# Designing a minibinder for a Pontibacillus competence protein

The starting design is an 80-residue minibinder with an acidic opening loop followed by helices. Its first helix lies along a target helix that includes Y144, C148 and Y151, and its second covers target F152. The target is a competence protein from Pontibacillus, or possibly one domain of it. None of these binders has been made or tested, so all structures and binding effects are predictions.

Target sequence: MNKNNEILTLEKDIVTPSTMVLAPYHHEWYQATIIDRYAGEIYSEETTSKIIESSCLHWSSAPEGIRRAMRFQLGFHKKSPLAIQPELDLFGFPTISPEQFGCYWIFPRHVWKKGGDKNRSYIIFRNQVRMEFPISYYVLNKQYQRTCEIYFKYKMAIAEQ

Starting design: DDFDFDDFDDFDLDEVEDDDDLWPLFAIAGKLITKLGPKDSRSLIRAMRNVVVASSKAKKVKSMRQLARSLKKAAKELRR

Folding the sequences together gives this model.
Amino acid sequence: MNKNNEILTLEKDIVTPSTMVLAPYHHEWYQATIIDRYAGEIYSEETTSKIIESSCLHWSSAPEGIRRAMRFQLGFHKKSPLAIQPELDLFGFPTISPEQFGCYWIFPRHVWKKGGDKNRSYIIFRNQVRMEFPISYYVLNKQYQRTCEIYFKYKMAIAEQ
Amino acid sequence: DDFDFDDFDDFDLDEVEDDDDLWPLFAIAGKLITKLGPKDSRSLIRAMRNVVVASSKAKKVKSMRQLARSLKKAAKELRR
């Protein structure tokens, strides 16, 4: 893990395997909060969507990173979950269309418990942090399941090689 | 990646009760499939598919419990 503050600063606009949530942040110059399992809250001047795009380009070679960033953009209207880097188990899902400023990105590997009702939902992460989200539990759970299905499809593709 | 039996042993496969366990079950299954290879993973892959295609919450949870039992069997054979 990165123990040097300078390294964390240089990578503040990139998701990692310890990223739990990308949250929109309404502020004078910050646009997102990266919520990390170990470092807590890291503020970014980039939107949650830009952070995802940059992460796709960062974790893969140029041809593959470009394909993943393009897949992300093509999936906006469907709220598509994304395999940012499958070999690192780095999968995430948006809460609403990534075009919208209010979009959160959630990384299911860190989810311990989830629940809610038709108006709001919550997650308790494996480090016991609790967060609420402004979407119904049905939407949250649907996105979580879709992300598991994408994970299954990646493992099926590997098994067939 | 080597299969992490400590992570596997920490997960209570007998207490699969709802959708919250879906990702950890799939993550364990995916690691076992990688280790075993496609021929030795056919039953695990089918168990995962049954969870994916389950038409109701009750069938999904039942299929998840079946997947959990298949994981226990496959992990036991890997330890052999």

Each mutant is compared with the parent, the best design so far. Substitutions are always in the binder, and residues numbered above 80 belong to the target.

## 1. W23→M

W23, in the first helix, nestles among target F91, P108, R109, Y144, T147, C148 and Y151. Is it correct to say that this mutant is predicted to outperform the parent?

Incorrect; it falls far short, and no reliable binding pose emerges. In this parent, the broad tryptophan ring probably supplies packing that slender methionine cannot replace.

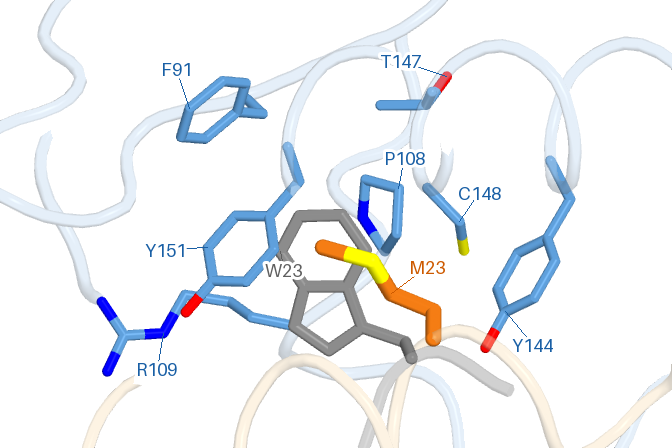
W23→M beside target Y144, C148 and Y151, with the old side chain gray, the new one orange and target residues blue. The close-ups each come from a single predicted structure, whose polar contacts are dashed; the description keeps to bonds found in a majority of the models.

## 2. E17→D

E17 sits in the opening loop and makes no lasting target contact. In predicted binding, is this mutant an improvement or a regression?

A large improvement, and it becomes the parent. D17 makes no lasting contact either, so the contacts leave the gain unexplained.

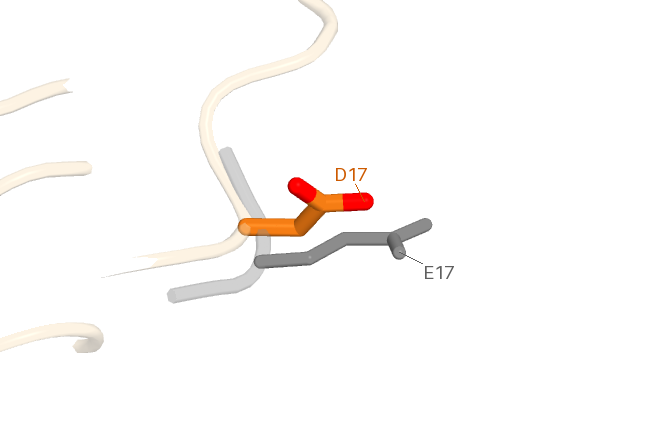
E17→D, with no target residue near enough to show.

## 3. F5→L, F8→L, D20→G and D21→E

In the loop, F5 has no stable partner and F8 rests on target R126. In the first helix, D20 lies against K113 and forms a salt bridge with K114, while D21 grazes Y144. Is this mutant expected to bind less well than the parent?

Yes, less well. G20 keeps only a backbone hydrogen bond to Y144, and L8 leaves R126, although binder D2 and F3 pick up R109. Losing the acid at 20 may matter, but the substitutions cannot be judged separately.

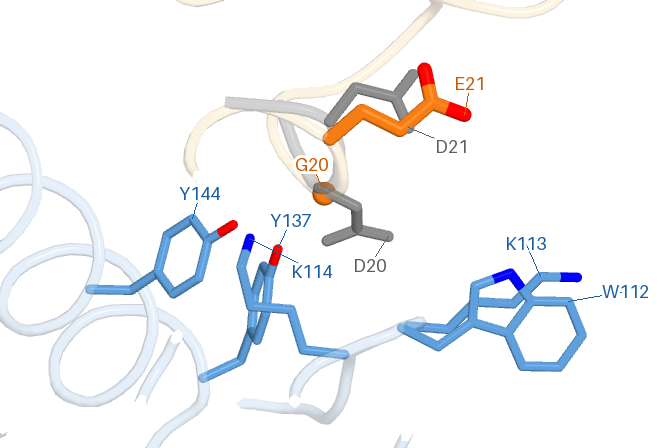
D20→G and D21→E near target K113, K114 and Y144.

## 4. V52→A

V52, in the second helix, touches target E149 and F152. Is the binder's predicted affinity improved by this substitution?

It appears not; it worsens sharply, and the model cannot place the binder with confidence. Alanine is probably too small to cover the F152 ring as branched valine does.

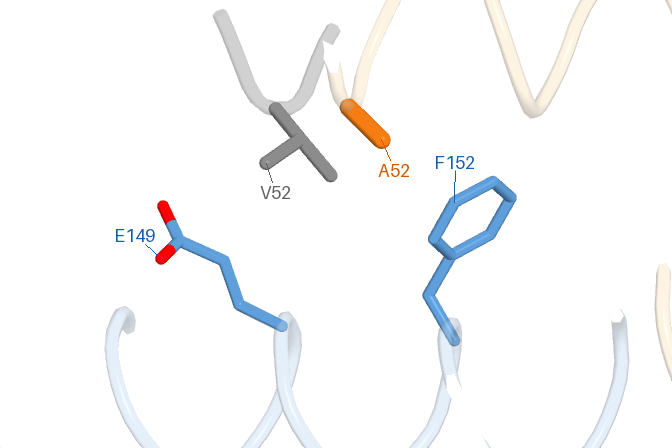
V52→A beside target E149 and F152.

## 5. D19→S

D19, in the first helix, pairs with the charge of target K114 and hydrogen-bonds to N141 and Q145. Suppose serine took its place. Would that be an upgrade for modelled binding?

No, a large downgrade. S19 hydrogen-bonds to K114 and N141, but the salt bridge and Q145 bond disappear, as do the F8–R126 and I45–F152 contacts. The combined losses may explain the drop.

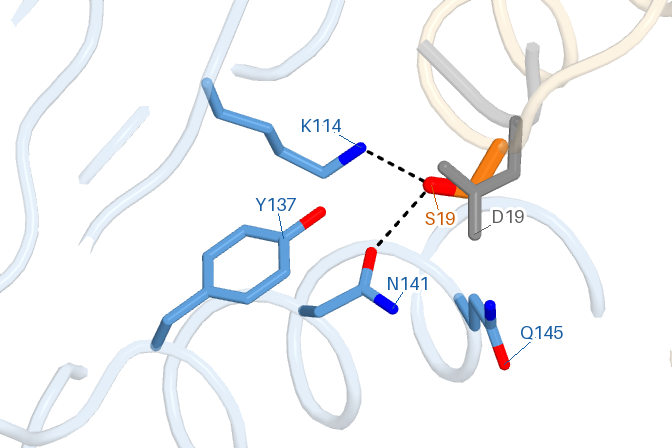
D19→S among target K114, N141 and Q145.

## 6. F5→W and W23→D

F5 has no regular partner, whereas W23 fills the site lined by target P108, Y144 and Y151. Is it correct that this mutant is predicted to beat the parent?

Incorrect; it does far worse and has no dependable pose. Placing a charge in that largely nonpolar site is the likelier cause, though W5 may contribute.

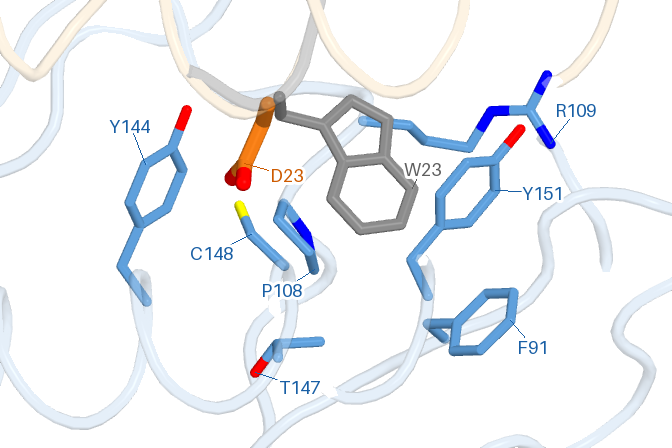
W23→D, overlaid on the parent's pose, near target P108, Y144 and Y151.

## 7. L22→K

L22, in the first helix, leans on target Q145 and C148. Does computed binding improve or regress with lysine here?

It regresses severely, leaving no trustworthy pose. Lysine may sacrifice nonpolar packing while adding positive charge near a lysine-rich part of the target.

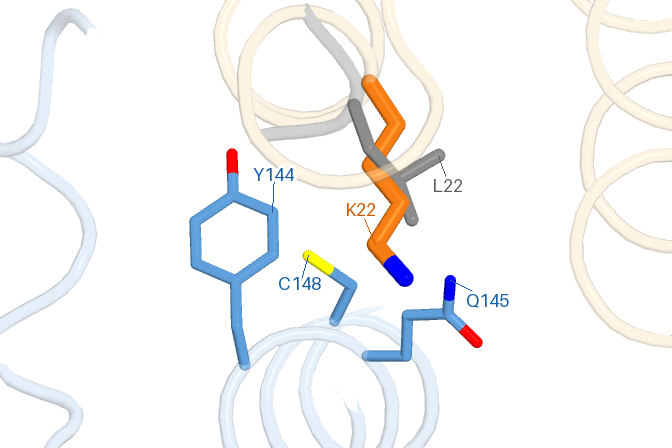
L22→K, overlaid on the parent's pose, beside target Y144, Q145 and C148.

## 8. F26→L and M48→A

F26, in the first helix, touches target C148, Y151 and F152, and M48, in the second, also meets F152. Is this mutant predicted to bind less well than the parent?

No, it binds better in the model and becomes the parent. L26 keeps C148 and Y151 but trades F152 for M156, while A48 still reaches F152. The L22–Q145 and P38–A159 contacts lapse. Smaller side chains may let the helices settle more comfortably, but neither substitution can be credited alone.

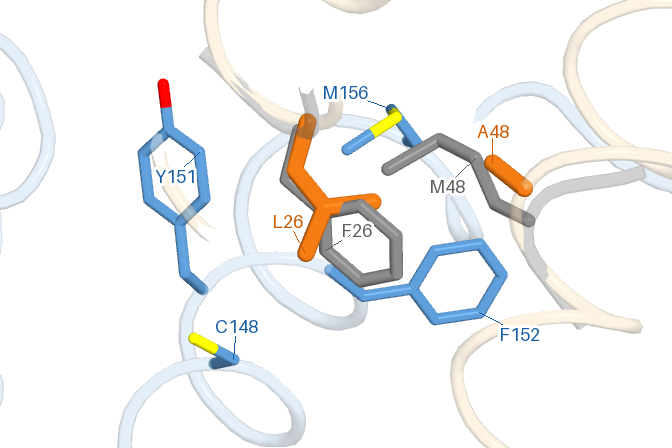
F26→L and M48→A around target C148, Y151, F152 and M156.

## 9. A27→R

A27, in the first helix, rests against target Y151. Is predicted binding improved by arginine here?

It appears not; it worsens. R27 retains Y151 and forms a salt bridge with D89, but approaches the positive R109. The binder's loop also loses its D7–R109 salt bridge and F8–R126 contact. In this parent, the costs seem to outweigh the new charge pair.

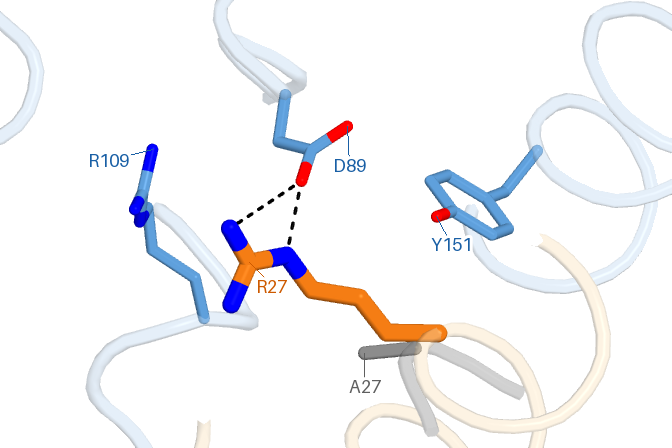
A27→R near target D89, R109 and Y151.

## 10. D7→E and P24→G

Loop residue D7 forms a salt bridge with target R109, and P24, in the first helix, brushes R126 and Y144. Would swapping in this pair upgrade predicted binding?

No, it is a downgrade. E7 finds no stable partner and G24 only skims R126. Binder D19 exchanges K114 and N141 for Y137, and D21 replaces F8 as a partner of R126. Either substitution could drive this rearrangement.

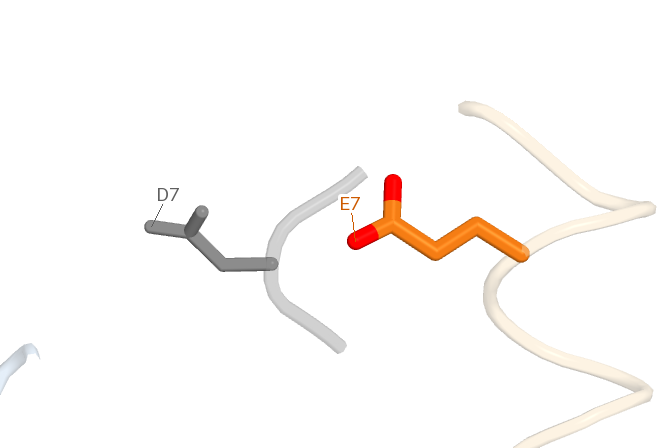
D7→E, with the parent overlaid on the new pose and no target residue within range.

## 11. D19→A, G30→A, P38→R and R42→T

D19 engages target K114, N141 and Q145. Farther along, G30 just reaches M156, P38 grazes A159, and R42 has no consistent partner. Is it correct to expect this mutant to outperform the parent?

Incorrect; predicted performance is on par, so the parent stays. A19 has only a backbone hydrogen bond to K114, A30 meets K155, R38 forms a salt bridge with E160, and T42 remains free. Gains may offset losses; in this combination, an acid at 19 is dispensable.

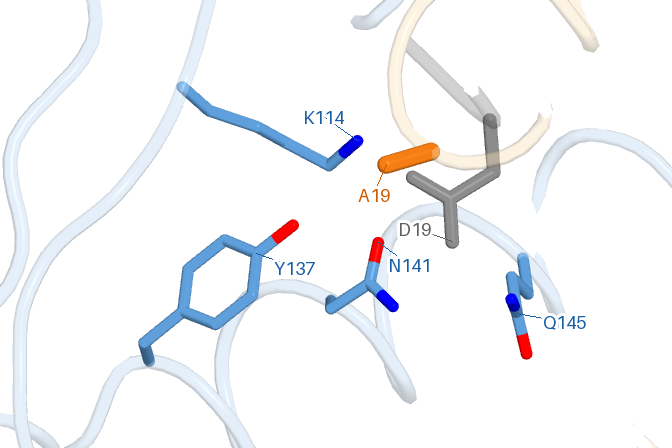
D19→A near target K114, N141 and Q145.

## 12. G30→S

G30, in the first helix, makes only glancing contact with target M156. For modelled binding, is serine an improvement or a regression?

Neither; it is about level, and the parent is kept. S30 touches K155, while binder L22 regains Q145 and W23 loses T147. The position seems to tolerate a small side chain.

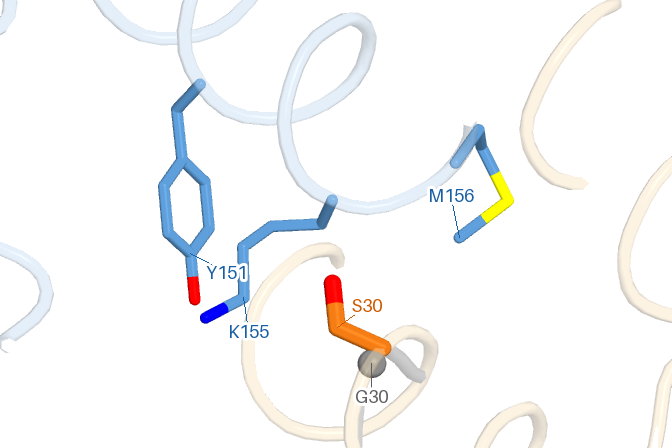
G30→S beside target Y151, K155 and M156.

## 13. D19→E, L22→E, W23→M and A27→R

Along the first helix, D19 engages target K114, N141 and Q145, L22 touches C148, W23 fills its site between P108 and Y151, and A27 meets Y151. Is this mutant computed to bind less well than the parent?

No, it is predicted to bind better and becomes the parent. E19 keeps N141 and Q145 but releases K114, E22 retains C148, and M23 contacts P108, Y144, C148 and Y151. R27 pairs with D89 and lies against Y151 and R109, despite the latter's like charge.

W23→M and A27→R each hurt alone in earlier parents. Perhaps methionine leaves room for arginine to take over packing against R109, but no single substitution can claim the gain.

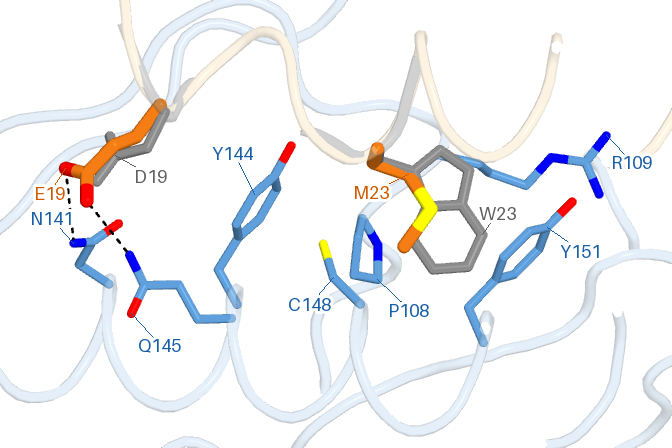
W23→M and D19→E near target P108, N141, Y144, Q145 and Y151.

## 14. E19→H and R27→Q

E19 hydrogen-bonds to target N141 and Q145, while R27 contacts D89, R109 and Y151. Is the binder's expected affinity improved by these substitutions?

It appears not; it falls steeply. H19 only skims its neighbors, Q27 keeps just Y151, and binder K60 leaves Q145. Losing both the hydrogen bonds and the D89 salt bridge plausibly explains this, though their shares are unknown.

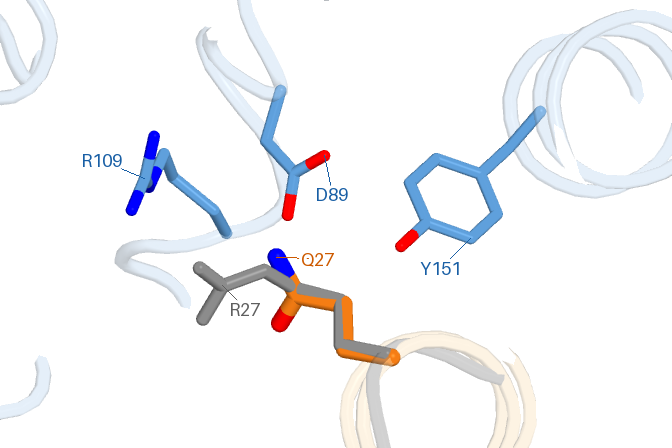
R27→Q near target D89, R109 and Y151.

## 15. D20→M and P38→F

D20 holds target K114 by a salt bridge and a hydrogen bond to its backbone, and touches K113 and Y144. P38 has no persistent contact. Suppose both were replaced. Would predicted binding be upgraded?

No, it is heavily downgraded. The binder shifts, M20 meets W112 and F38 meets E160. The D18–K113 salt bridge and E19's hydrogen bonds vanish. Removing the acid at 20 is a likely cause, although F38 may share responsibility.

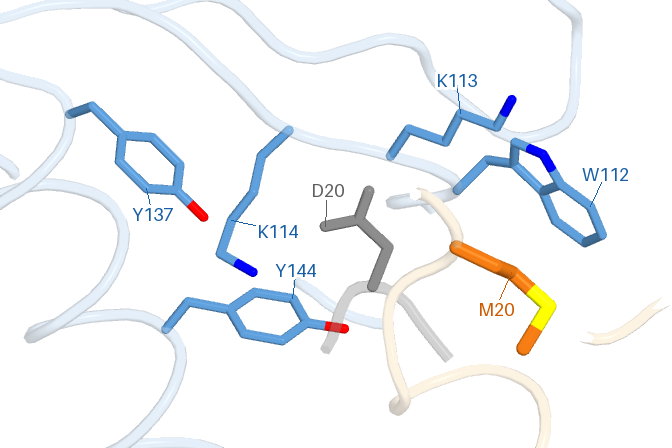
D20→M near target W112, K113, K114 and Y144.

## What the target wants

The best design overall is mutant 13, predicted to bind far better than the start, with a confidently modelled interface. It carries E17→D, D19→E, L22→E, W23→M, F26→L, A27→R and M48→A.

Final design: DDFDFDDFDDFDLDEVDDEDDEMPLLRIAGKLITKLGPKDSRSLIRAARNVVVASSKAKKVKSMRQLARSLKKAAKELRR

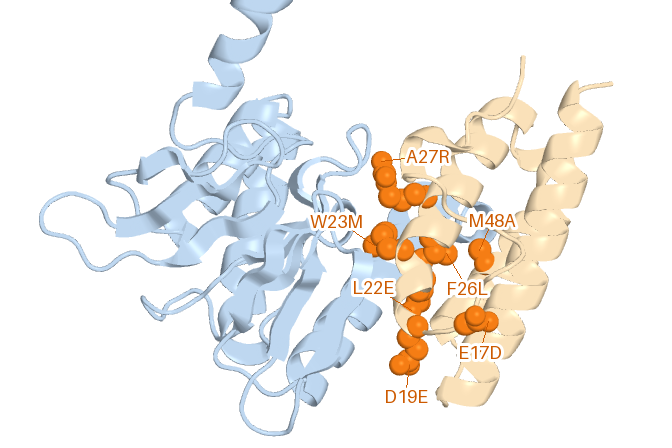
The final complex, with the target pale blue, the binder pale orange and changed side chains as orange spheres.

The predictions favor acids where the binder's first helix begins: D18 and D20 for target K113 and K114, and E19 for N141 and Q145. Aspartate is also preferred at 17, for reasons the contacts do not reveal.

The center calls for nonpolar side chains, with binder 23 and 26 against target C148 and Y151, and I45, A48 and V52 around F152. Leucine at 26 and alanine at 48 are favored as a pair. Methionine at 23 and arginine at 27, which reaches target D89, are favored only together and alongside E19 and E22.

The predictions argue against serine at 19, lysine at 22 and alanine at 52 and, less certainly, against aspartate at 23 or removing the acid at 20.